# Reading a nanobody interface through its variants

Target, a chitin binding peritrophin-A domain-containing protein from unclassified Nocardia: MTTGATNQRTQVDFFDCTGKPDGNYVHPHDCTMFMSCVAGQYAYERMSADCHVDPDNCPTGRLHYDHAQNACLWSYEAGCVTDPAGAMGVAPNYI

Starting nanobody (VHH): QVQLQESGGGLVQAGGSLRLSCTASGRTIIFYSMGWFRQAPGKDREFVAAISAGDGSTDNAGSVKGRFTISRDNAKNTVYLQMNSLKPEDTAVYYCAADPGFGIDPDDGDLYWGQGTQVTVSS

Modelled complex:
């Protein structure tokens, strides 16, 4: 099993892919991760790339996901805003 | 948006060598895990090799291990596949791919793909 160059995606149940096209989405809690949706149903958690070998550009050790660009970028370049509304059970008016 | 263009394919004798190139535009490859896939006629596309965005670690499919080497040149925004000891069963269209995540997802959710380059290995 390889680590680093290939990575199996991790299916999760905390992210609602209903009505979402196949693609990548902002992680609800962590800018160093992002979500992938498949078939409007399956949610997968993905990690951004490790960049600790470049500490001047990568003080956090990992790239941050930028949904507008669909890319992981340096943390100071990424427009990452976490989206708690994607997590299950986060409906403030109805809990 | 990253755009990928492969080159270097062609006809080669069995036992020979060939080097494929994949040049990216629109975005630097330092942010992507990069990979090579191939598809022979009538077969599913299969993983060949990957190089991580992070520490540059590599992984090869078992069928090409010891024969193919993936590498990158970030200054040229280019990824290479050095193919040695070529066999007729290596005949395929070779595709370059970019994945914004840590490592290439070989099950292919949402990769950026090149157009492909034909490699033909004659016996």
């Amino acid at each position: 099993m390889t680590t680093g160059a290939t990575n199996q995606r991790t299916q999760v149940d905390f992210f609602d892919c209903t009505g979402k096209p196949d693609g990548n989405y902002v992680h609800p809690h962590d800018c160093t991760m992002f979500m992938s949706c498949v078939a409007g149903q399956y949610a997968y958690e993905r990690m951004s790339a490790d960049c600790h070998v470049d500490p001047d550009n990568c003080p956090t050790g990992r790239l941050h996901y930028d949904h507008a660009q669909n890319a992981c970028l340096w943390s100071y370049e990424a427009g990452c805003v976490t989206d708690p509304a994607g997590a299950m059970g986060v409906a403030p008016n109805y809990i | 948006q990253v755009q990928l263009q492969e080159s270097g394919g062609g006809l080669v004798q069995a036992g020979g060598s060939l080097r494929l190139s994949c040049t990216a535009s629109g975005r630097t490859i330092i942010f992507y895990s990069m990979g090579w896939f191939r598809q022979a006629p009538g077969k599913d596309r299969e993983f060949v090799a990957a190089i991580s965005a992070g520490d540059g670690s590599t992984d090869n499919a078992g069928s090409v291990k010891g024969r193919f080497t993936i590498s990158r040149d970030n200054a040229k925004n280019t990824v290479y596949l050095q193919m040695n000891s070529l066999k007729p069963e290596d005949t395929a269209v070779y595709y370059c791919a970019a994945d914004p995540g840590f490592g290439i997802d070989p099950d292919d959710g949402d990769l950026y793909w090149g157009q492909g380059t034909q490699v033909t290995v004659s016996s």

The site includes the target's N-terminal loop (M1 to R9), the stretch from R46 to V53, a hydrophobic patch of L63, L73 and W74, and strand residues such as F34, V38 and N70. Every structure here, and every outcome for binding, is computed rather than measured. Numbering is sequential along each chain and follows no antibody scheme. All swaps are in the binder, and each variant is compared with the parent, the best design so far.

## CDR2 and the middle of CDR3

What does D59Y+I104Y, which places tyrosines in CDR2 and CDR3, do to the complex?

Prediction: It is predicted to be strongly deleterious. In the parent, binder D59 lies against target T6 and hydrogen-bonds to it, while the backbone of binder I104 pairs with that of target A5 and N7. The variant cannot be placed reliably. Bulky rings may crowd this target loop, but neither swap can be blamed alone.

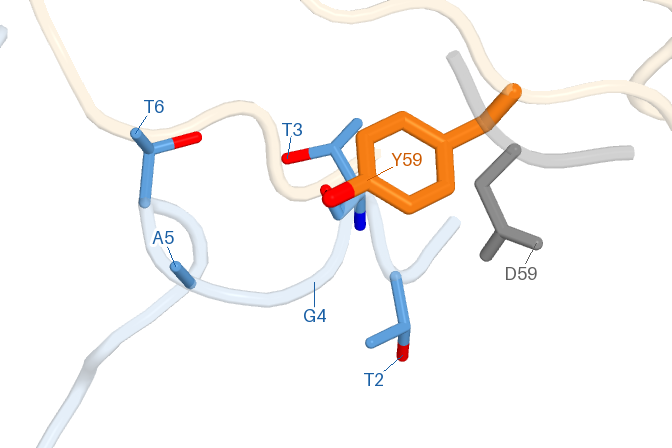
D59Y beside target T2 to T6, with the old side chain gray, the new one orange and target residues blue. Here and below, any dashes link polar atoms that lie close in one sampled model; the description keeps to bonds found in a majority of the models.

How does I51V, a shorter side chain in CDR2, compare?

Prediction: The swap is predicted to be neutral, and the parent stays. Either residue only grazes target A5, so the missing methyl group probably matters little. Elsewhere, binder F102 trades a contact with target G4 for one with T2.

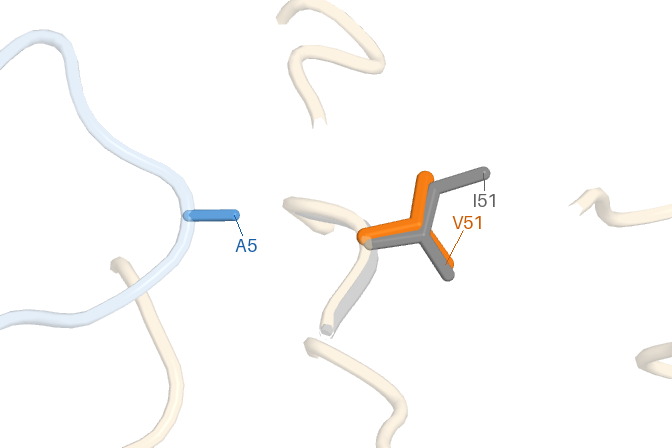
I51V next to target A5.

What follows from D105L in CDR3?

Prediction: It is predicted to weaken binding. Binder D105 rests against target R9, and the leucine variant has no dependable pose. An acid plausibly suits this positively charged neighbor better than a hydrocarbon of similar shape does.

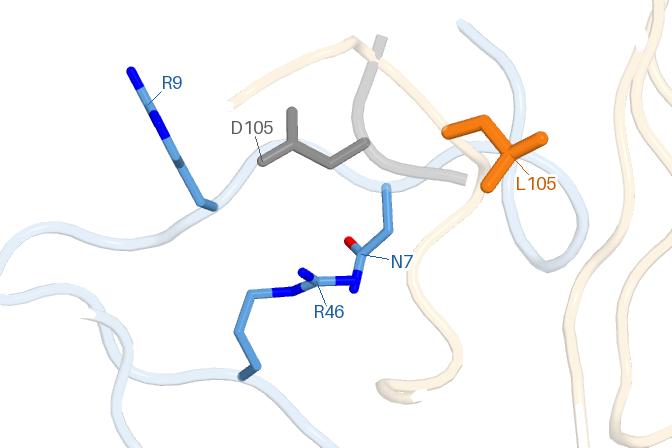
D105L laid onto the parent's pose, with target N7, R9 and R46.

What happens when G54V adds a side chain to CDR2?

Prediction: The calculation favors it, and this variant becomes the parent. Glycine only skims target A49, D50 and V53, whereas valine packs against target C51, L63 and W74. Covering that nonpolar surface is the likely benefit. Binder D55 also meets target V53, and binder P106 meets target T6. The gain comes even though binder D55 approaches the like-charged target D50 and binder G103 loses a backbone hydrogen bond to target R46.

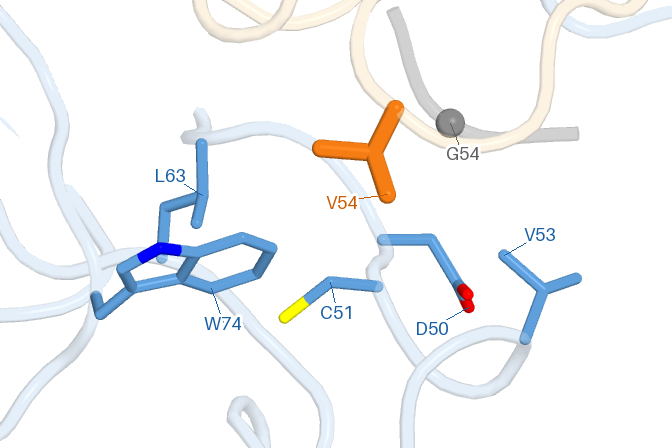
G54V among target D50, C51, V53, L63 and W74.

And when G103T adds a side chain to CDR3?

Prediction: This is predicted to destabilize the complex greatly. Binder G103 lightly brushes target G4 to N7 and R46. Threonine regains the backbone hydrogen bond to target R46, but binder D59 stops packing against target T6. These changes hardly explain so large a loss; the loop may need glycine's flexibility or small size.

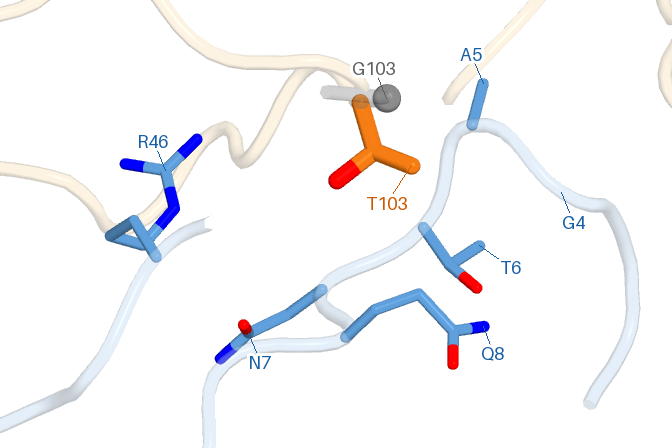
G103T with target G4 to Q8 and R46.

How does I104L, an exchange of isomers in CDR3, fare?

Prediction: It is heavily disfavored by the calculation. Binder I104 makes main-chain hydrogen bonds with target A5 and N7, and with leucine no trustworthy pose emerges. Leucine has the same backbone groups, so those bonds alone give no explanation. Isoleucine's branch next to the backbone may help hold the extended shape needed for pairing.

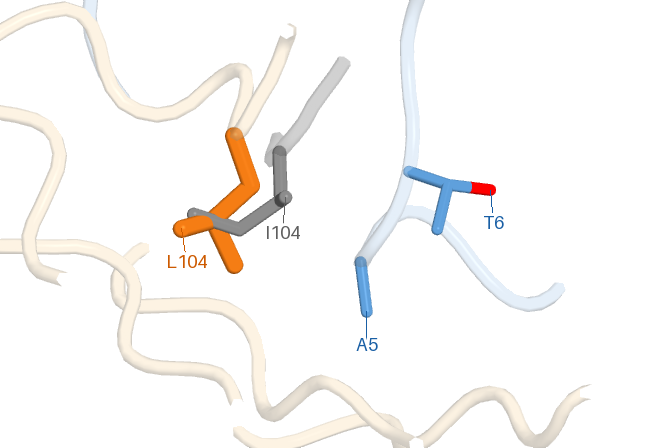
I104L laid onto the parent's pose, beside target A5 and T6.

## Around target Q69 to W74

What is the effect of P100Y in CDR3?

Prediction: The swap is predicted to be deleterious. Proline sits loosely near target N24, F34 and N70 to C72. Tyrosine packs against target N70, but binder F102 loses its contact with target A49. Proline's rigidity may be worth more to the loop than the added packing.

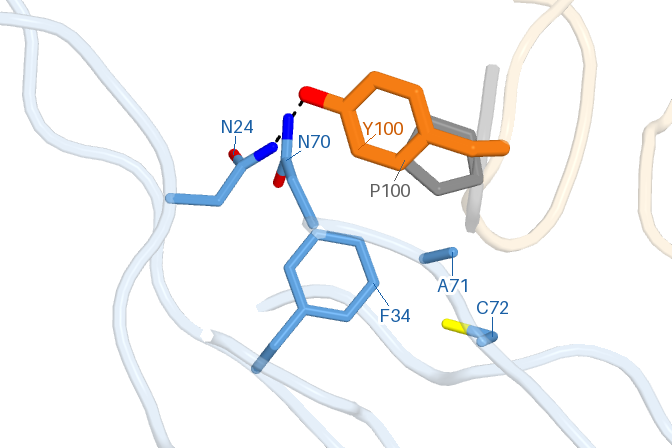
P100Y with target N24, F34, N70, A71 and C72.

What about F31Y+Y112R, in CDR1 and CDR3 respectively?

Prediction: Together they are predicted to weaken binding sharply. Binder F31 nestles against target L63, L73 and W74, and binder Y112 hydrogen-bonds to target N70. The variant's placement is uncertain. A hydroxyl may be unwelcome in the hydrophobic patch, or arginine may be a poor substitute for tyrosine, but the pair cannot separate these possibilities.

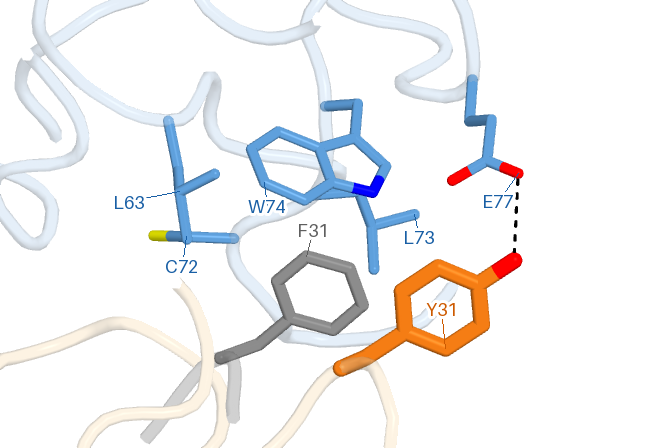
F31Y facing target L63, C72, L73, W74 and E77.

Where does R27Y, in CDR1, leave the design?

Prediction: The calculation strongly disfavors it. Binder R27 lies along target Q69 and hydrogen-bonds to its backbone, while the tyrosine variant yields no reliable arrangement. A stiff ring probably cannot match the reach of arginine's long, flexible hydrogen-bond donor.

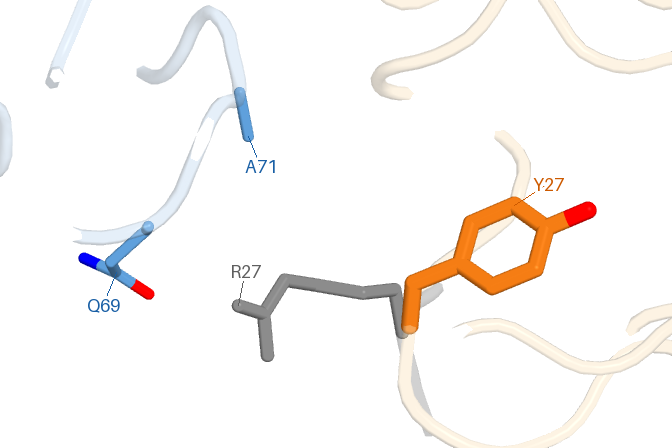
R27Y laid onto the parent's pose, near target Q69 and A71.

## Target A5 and the hydrophobic patch

What does the extra methyl group of S52T do in CDR2?

Prediction: Predicted binding is essentially unchanged, and serine stays. Both residues pack against target A5, which suggests room for either small hydroxyl-bearing side chain.

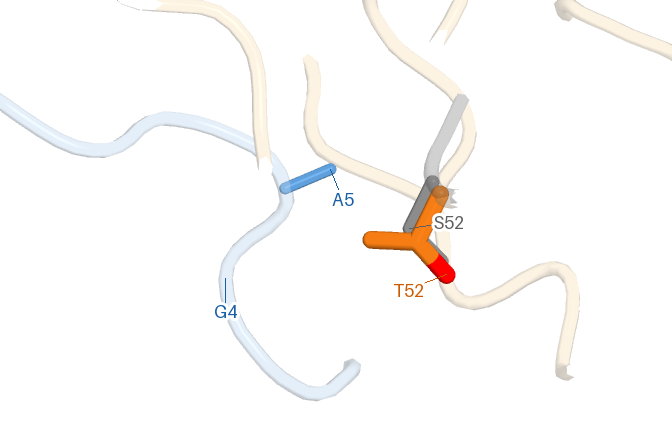
S52T beside target G4 and A5.

How does V54I, also in CDR2, compare with the parent?

Prediction: It is predicted to be neutral, so valine is kept. Isoleucine covers the same target residues, C51, L63 and W74. Binder F102 gains a backbone hydrogen bond to target N7, and binder D55 moves away from target D50, without clear benefit. Valine appears large enough for this surface.

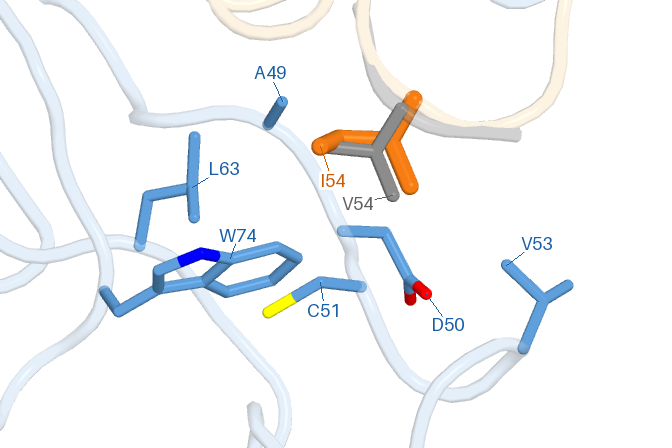
V54I among target A49, D50, C51, V53, L63 and W74.

What results from F31S in CDR1?

Prediction: A large destabilization of the complex is predicted. The parent's phenyl ring lies against target L63, L73 and W74, and with serine the binder finds no well-defined pose. A short polar side chain presumably leaves that patch uncovered. As a single swap, this ties the loss directly to position 31.

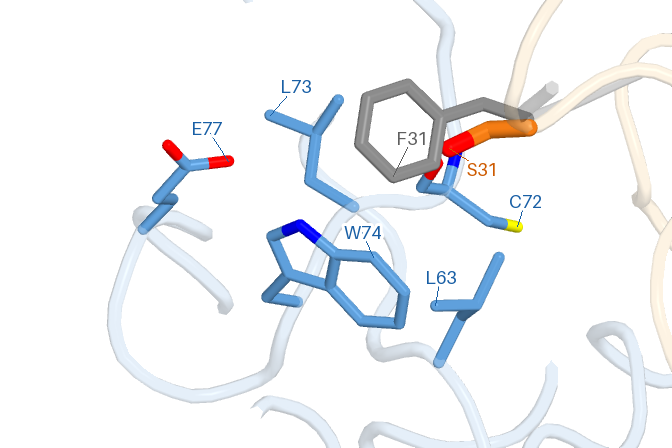
F31S laid onto the parent's pose, with target L63, L73, W74 and their neighbors.

## Around target M47 to V53

What does the CDR3 pair F102D+D110L do?

Prediction: It is predicted to strengthen binding, and both swaps pass into the parent. Binder F102 packs against target G4, M47 and A49. Aspartate keeps the backbone pairing with target M47, contacts M47 to A49 and adds a salt bridge to target R62. Binder D110 has no consistent partner, whereas leucine reaches target G23, S36 and V38. Binder G103 also recovers its hydrogen bond to target R46, and binder D55 is no longer close to target D50. Both charge pairing and nonpolar packing could contribute, in unknown shares.

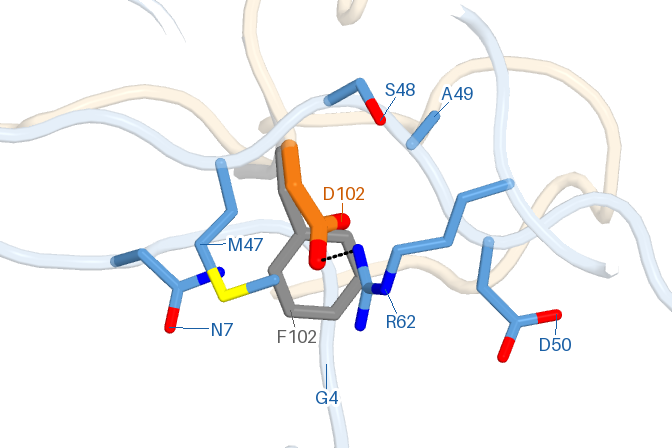
F102D with target G4, N7, M47 to D50 and R62.

How does P100H+D102F, in the same loop, turn out?

Prediction: The combination is predicted to be highly deleterious. Where proline makes only glancing contact, histidine packs against target F34, N70 and A71 and hydrogen-bonds to the N70 backbone. Phenylalanine keeps the pairing with target M47 and spreads over G4 and M47 to D50, but gives up the salt bridge to target R62. Binder D55 again nears target D50. Poorer charge matching or the loss of proline may outweigh the extra contacts; neither swap is isolated here.

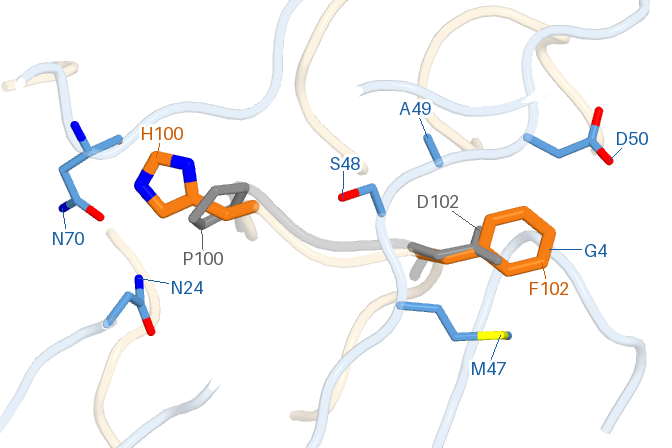
P100H+D102F with target G4, N24, M47 to D50 and N70.

What comes of lengthening a CDR2 acid with D55E?

Prediction: The calculation shows no real preference, and aspartate remains. Binder D55 touches target V53. Glutamate keeps that contact and adds target D50, but brings negative charges together, so packing and repulsion may cancel.

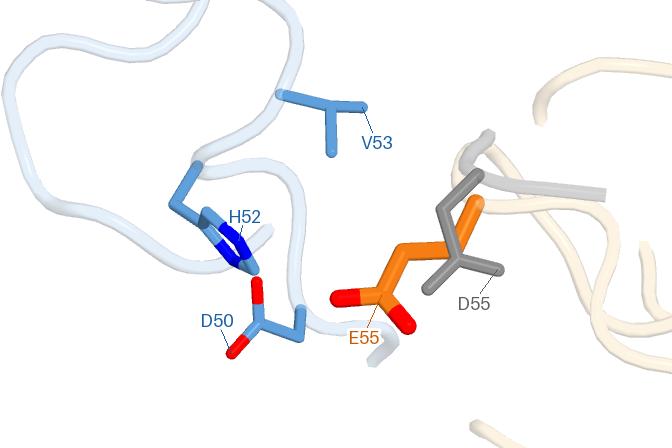
D55E near target D50, H52 and V53.

## The later part of CDR3

What is the outcome of I104E?

Prediction: It is predicted to weaken binding severely. In this parent, binder I104 only lightly touches target A5 to N7, yet the glutamate variant cannot be positioned with confidence. The contacts do not account for this. Since leucine also fares badly, a role for isoleucine in shaping the loop fits better than charge alone.

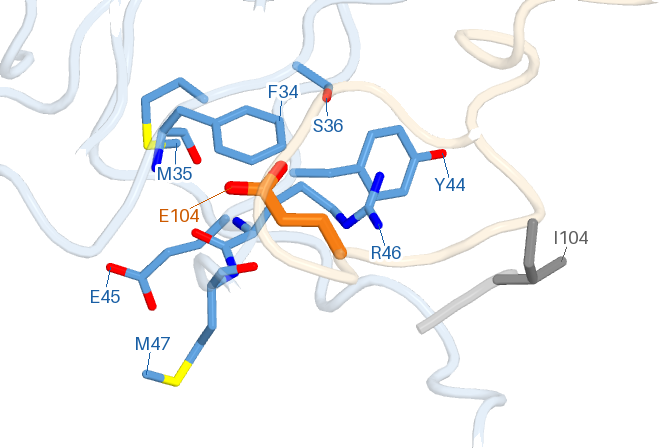
I104E laid onto the parent's pose, with target F34 to S36 and Y44 to M47.

How does the complex respond to G109P?

Prediction: The swap is predicted to stabilize the complex and is carried forward. Glycine has no lasting target contact, whereas proline packs against target V38 and may also stiffen the loop. Binder P100 gains contact with target F34, and binder D102 hydrogen-bonds to target N7 while leaving S48. Binder R27 loses packing and a hydrogen bond with target Q69, though it still bonds to that residue's backbone, and binder D55 returns to the vicinity of target D50.

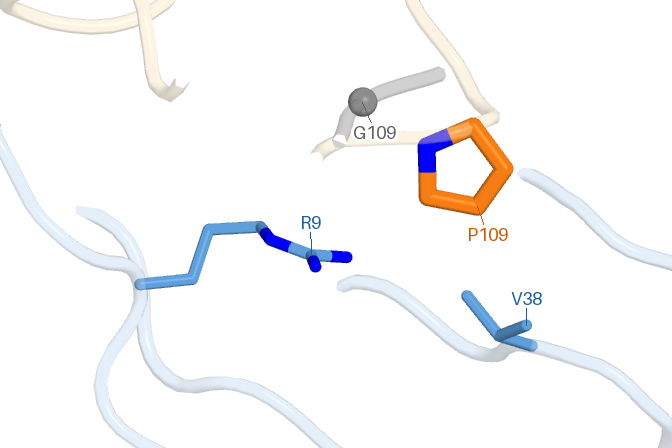
G109P beside target R9 and V38.

## The whole interface

The best design carries G54V+F102D+G109P+D110L. The calculation favors it by a wide margin over the start and models its interface with confidence.

Final sequence: QVQLQESGGGLVQAGGSLRLSCTASGRTIIFYSMGWFRQAPGKDREFVAAISAVDGSTDNAGSVKGRFTISRDNAKNTVYLQMNSLKPEDTAVYYCAADPGDGIDPDDPLLYWGQGTQVTVSS

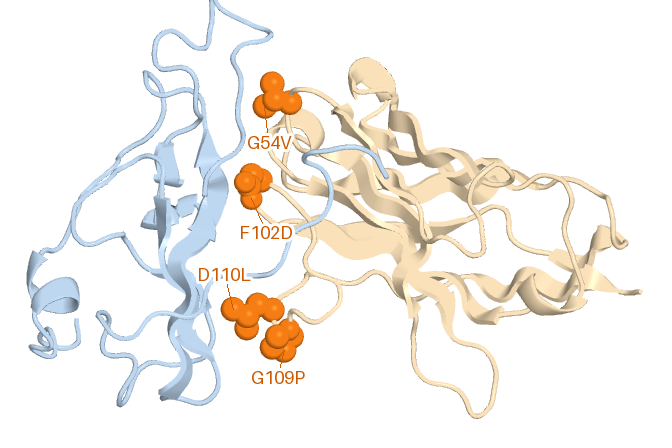
The final complex, with the target pale blue, the binder pale orange and side chains that differ from the start as orange spheres.

The predictions favor nonpolar cover for the target's hydrophobic surfaces. Around target L63 and W74, that means phenylalanine at binder position 31 and valine or isoleucine at 54. Near target V38, they favor binder P109 alongside L110, although the leucine's benefit is seen only together with D102.

Around the target's arginines, the predictions favor acids. In the final model, binder D99, D105 and D108 form salt bridges with target R46 or R9. Binder D102 bonds to target N7 and the M47 backbone, but its earlier bridge to target R62 is not evident there. Binder D59 and the I104 backbone hold the target's N-terminal loop, while binder R27 and Y112 supply hydrogen bonds to target Q69 and N70.

Conservative swaps at binder positions 51, 52 and 55 make little predicted difference. The changes to avoid, by these calculations, are a small polar residue at 31, tyrosine at 27, leucine in place of the acid at 105, and replacement of P100, G103 or I104. Those last residues probably shape CDR3, and the predictions favor keeping them even where another side chain offers more contact.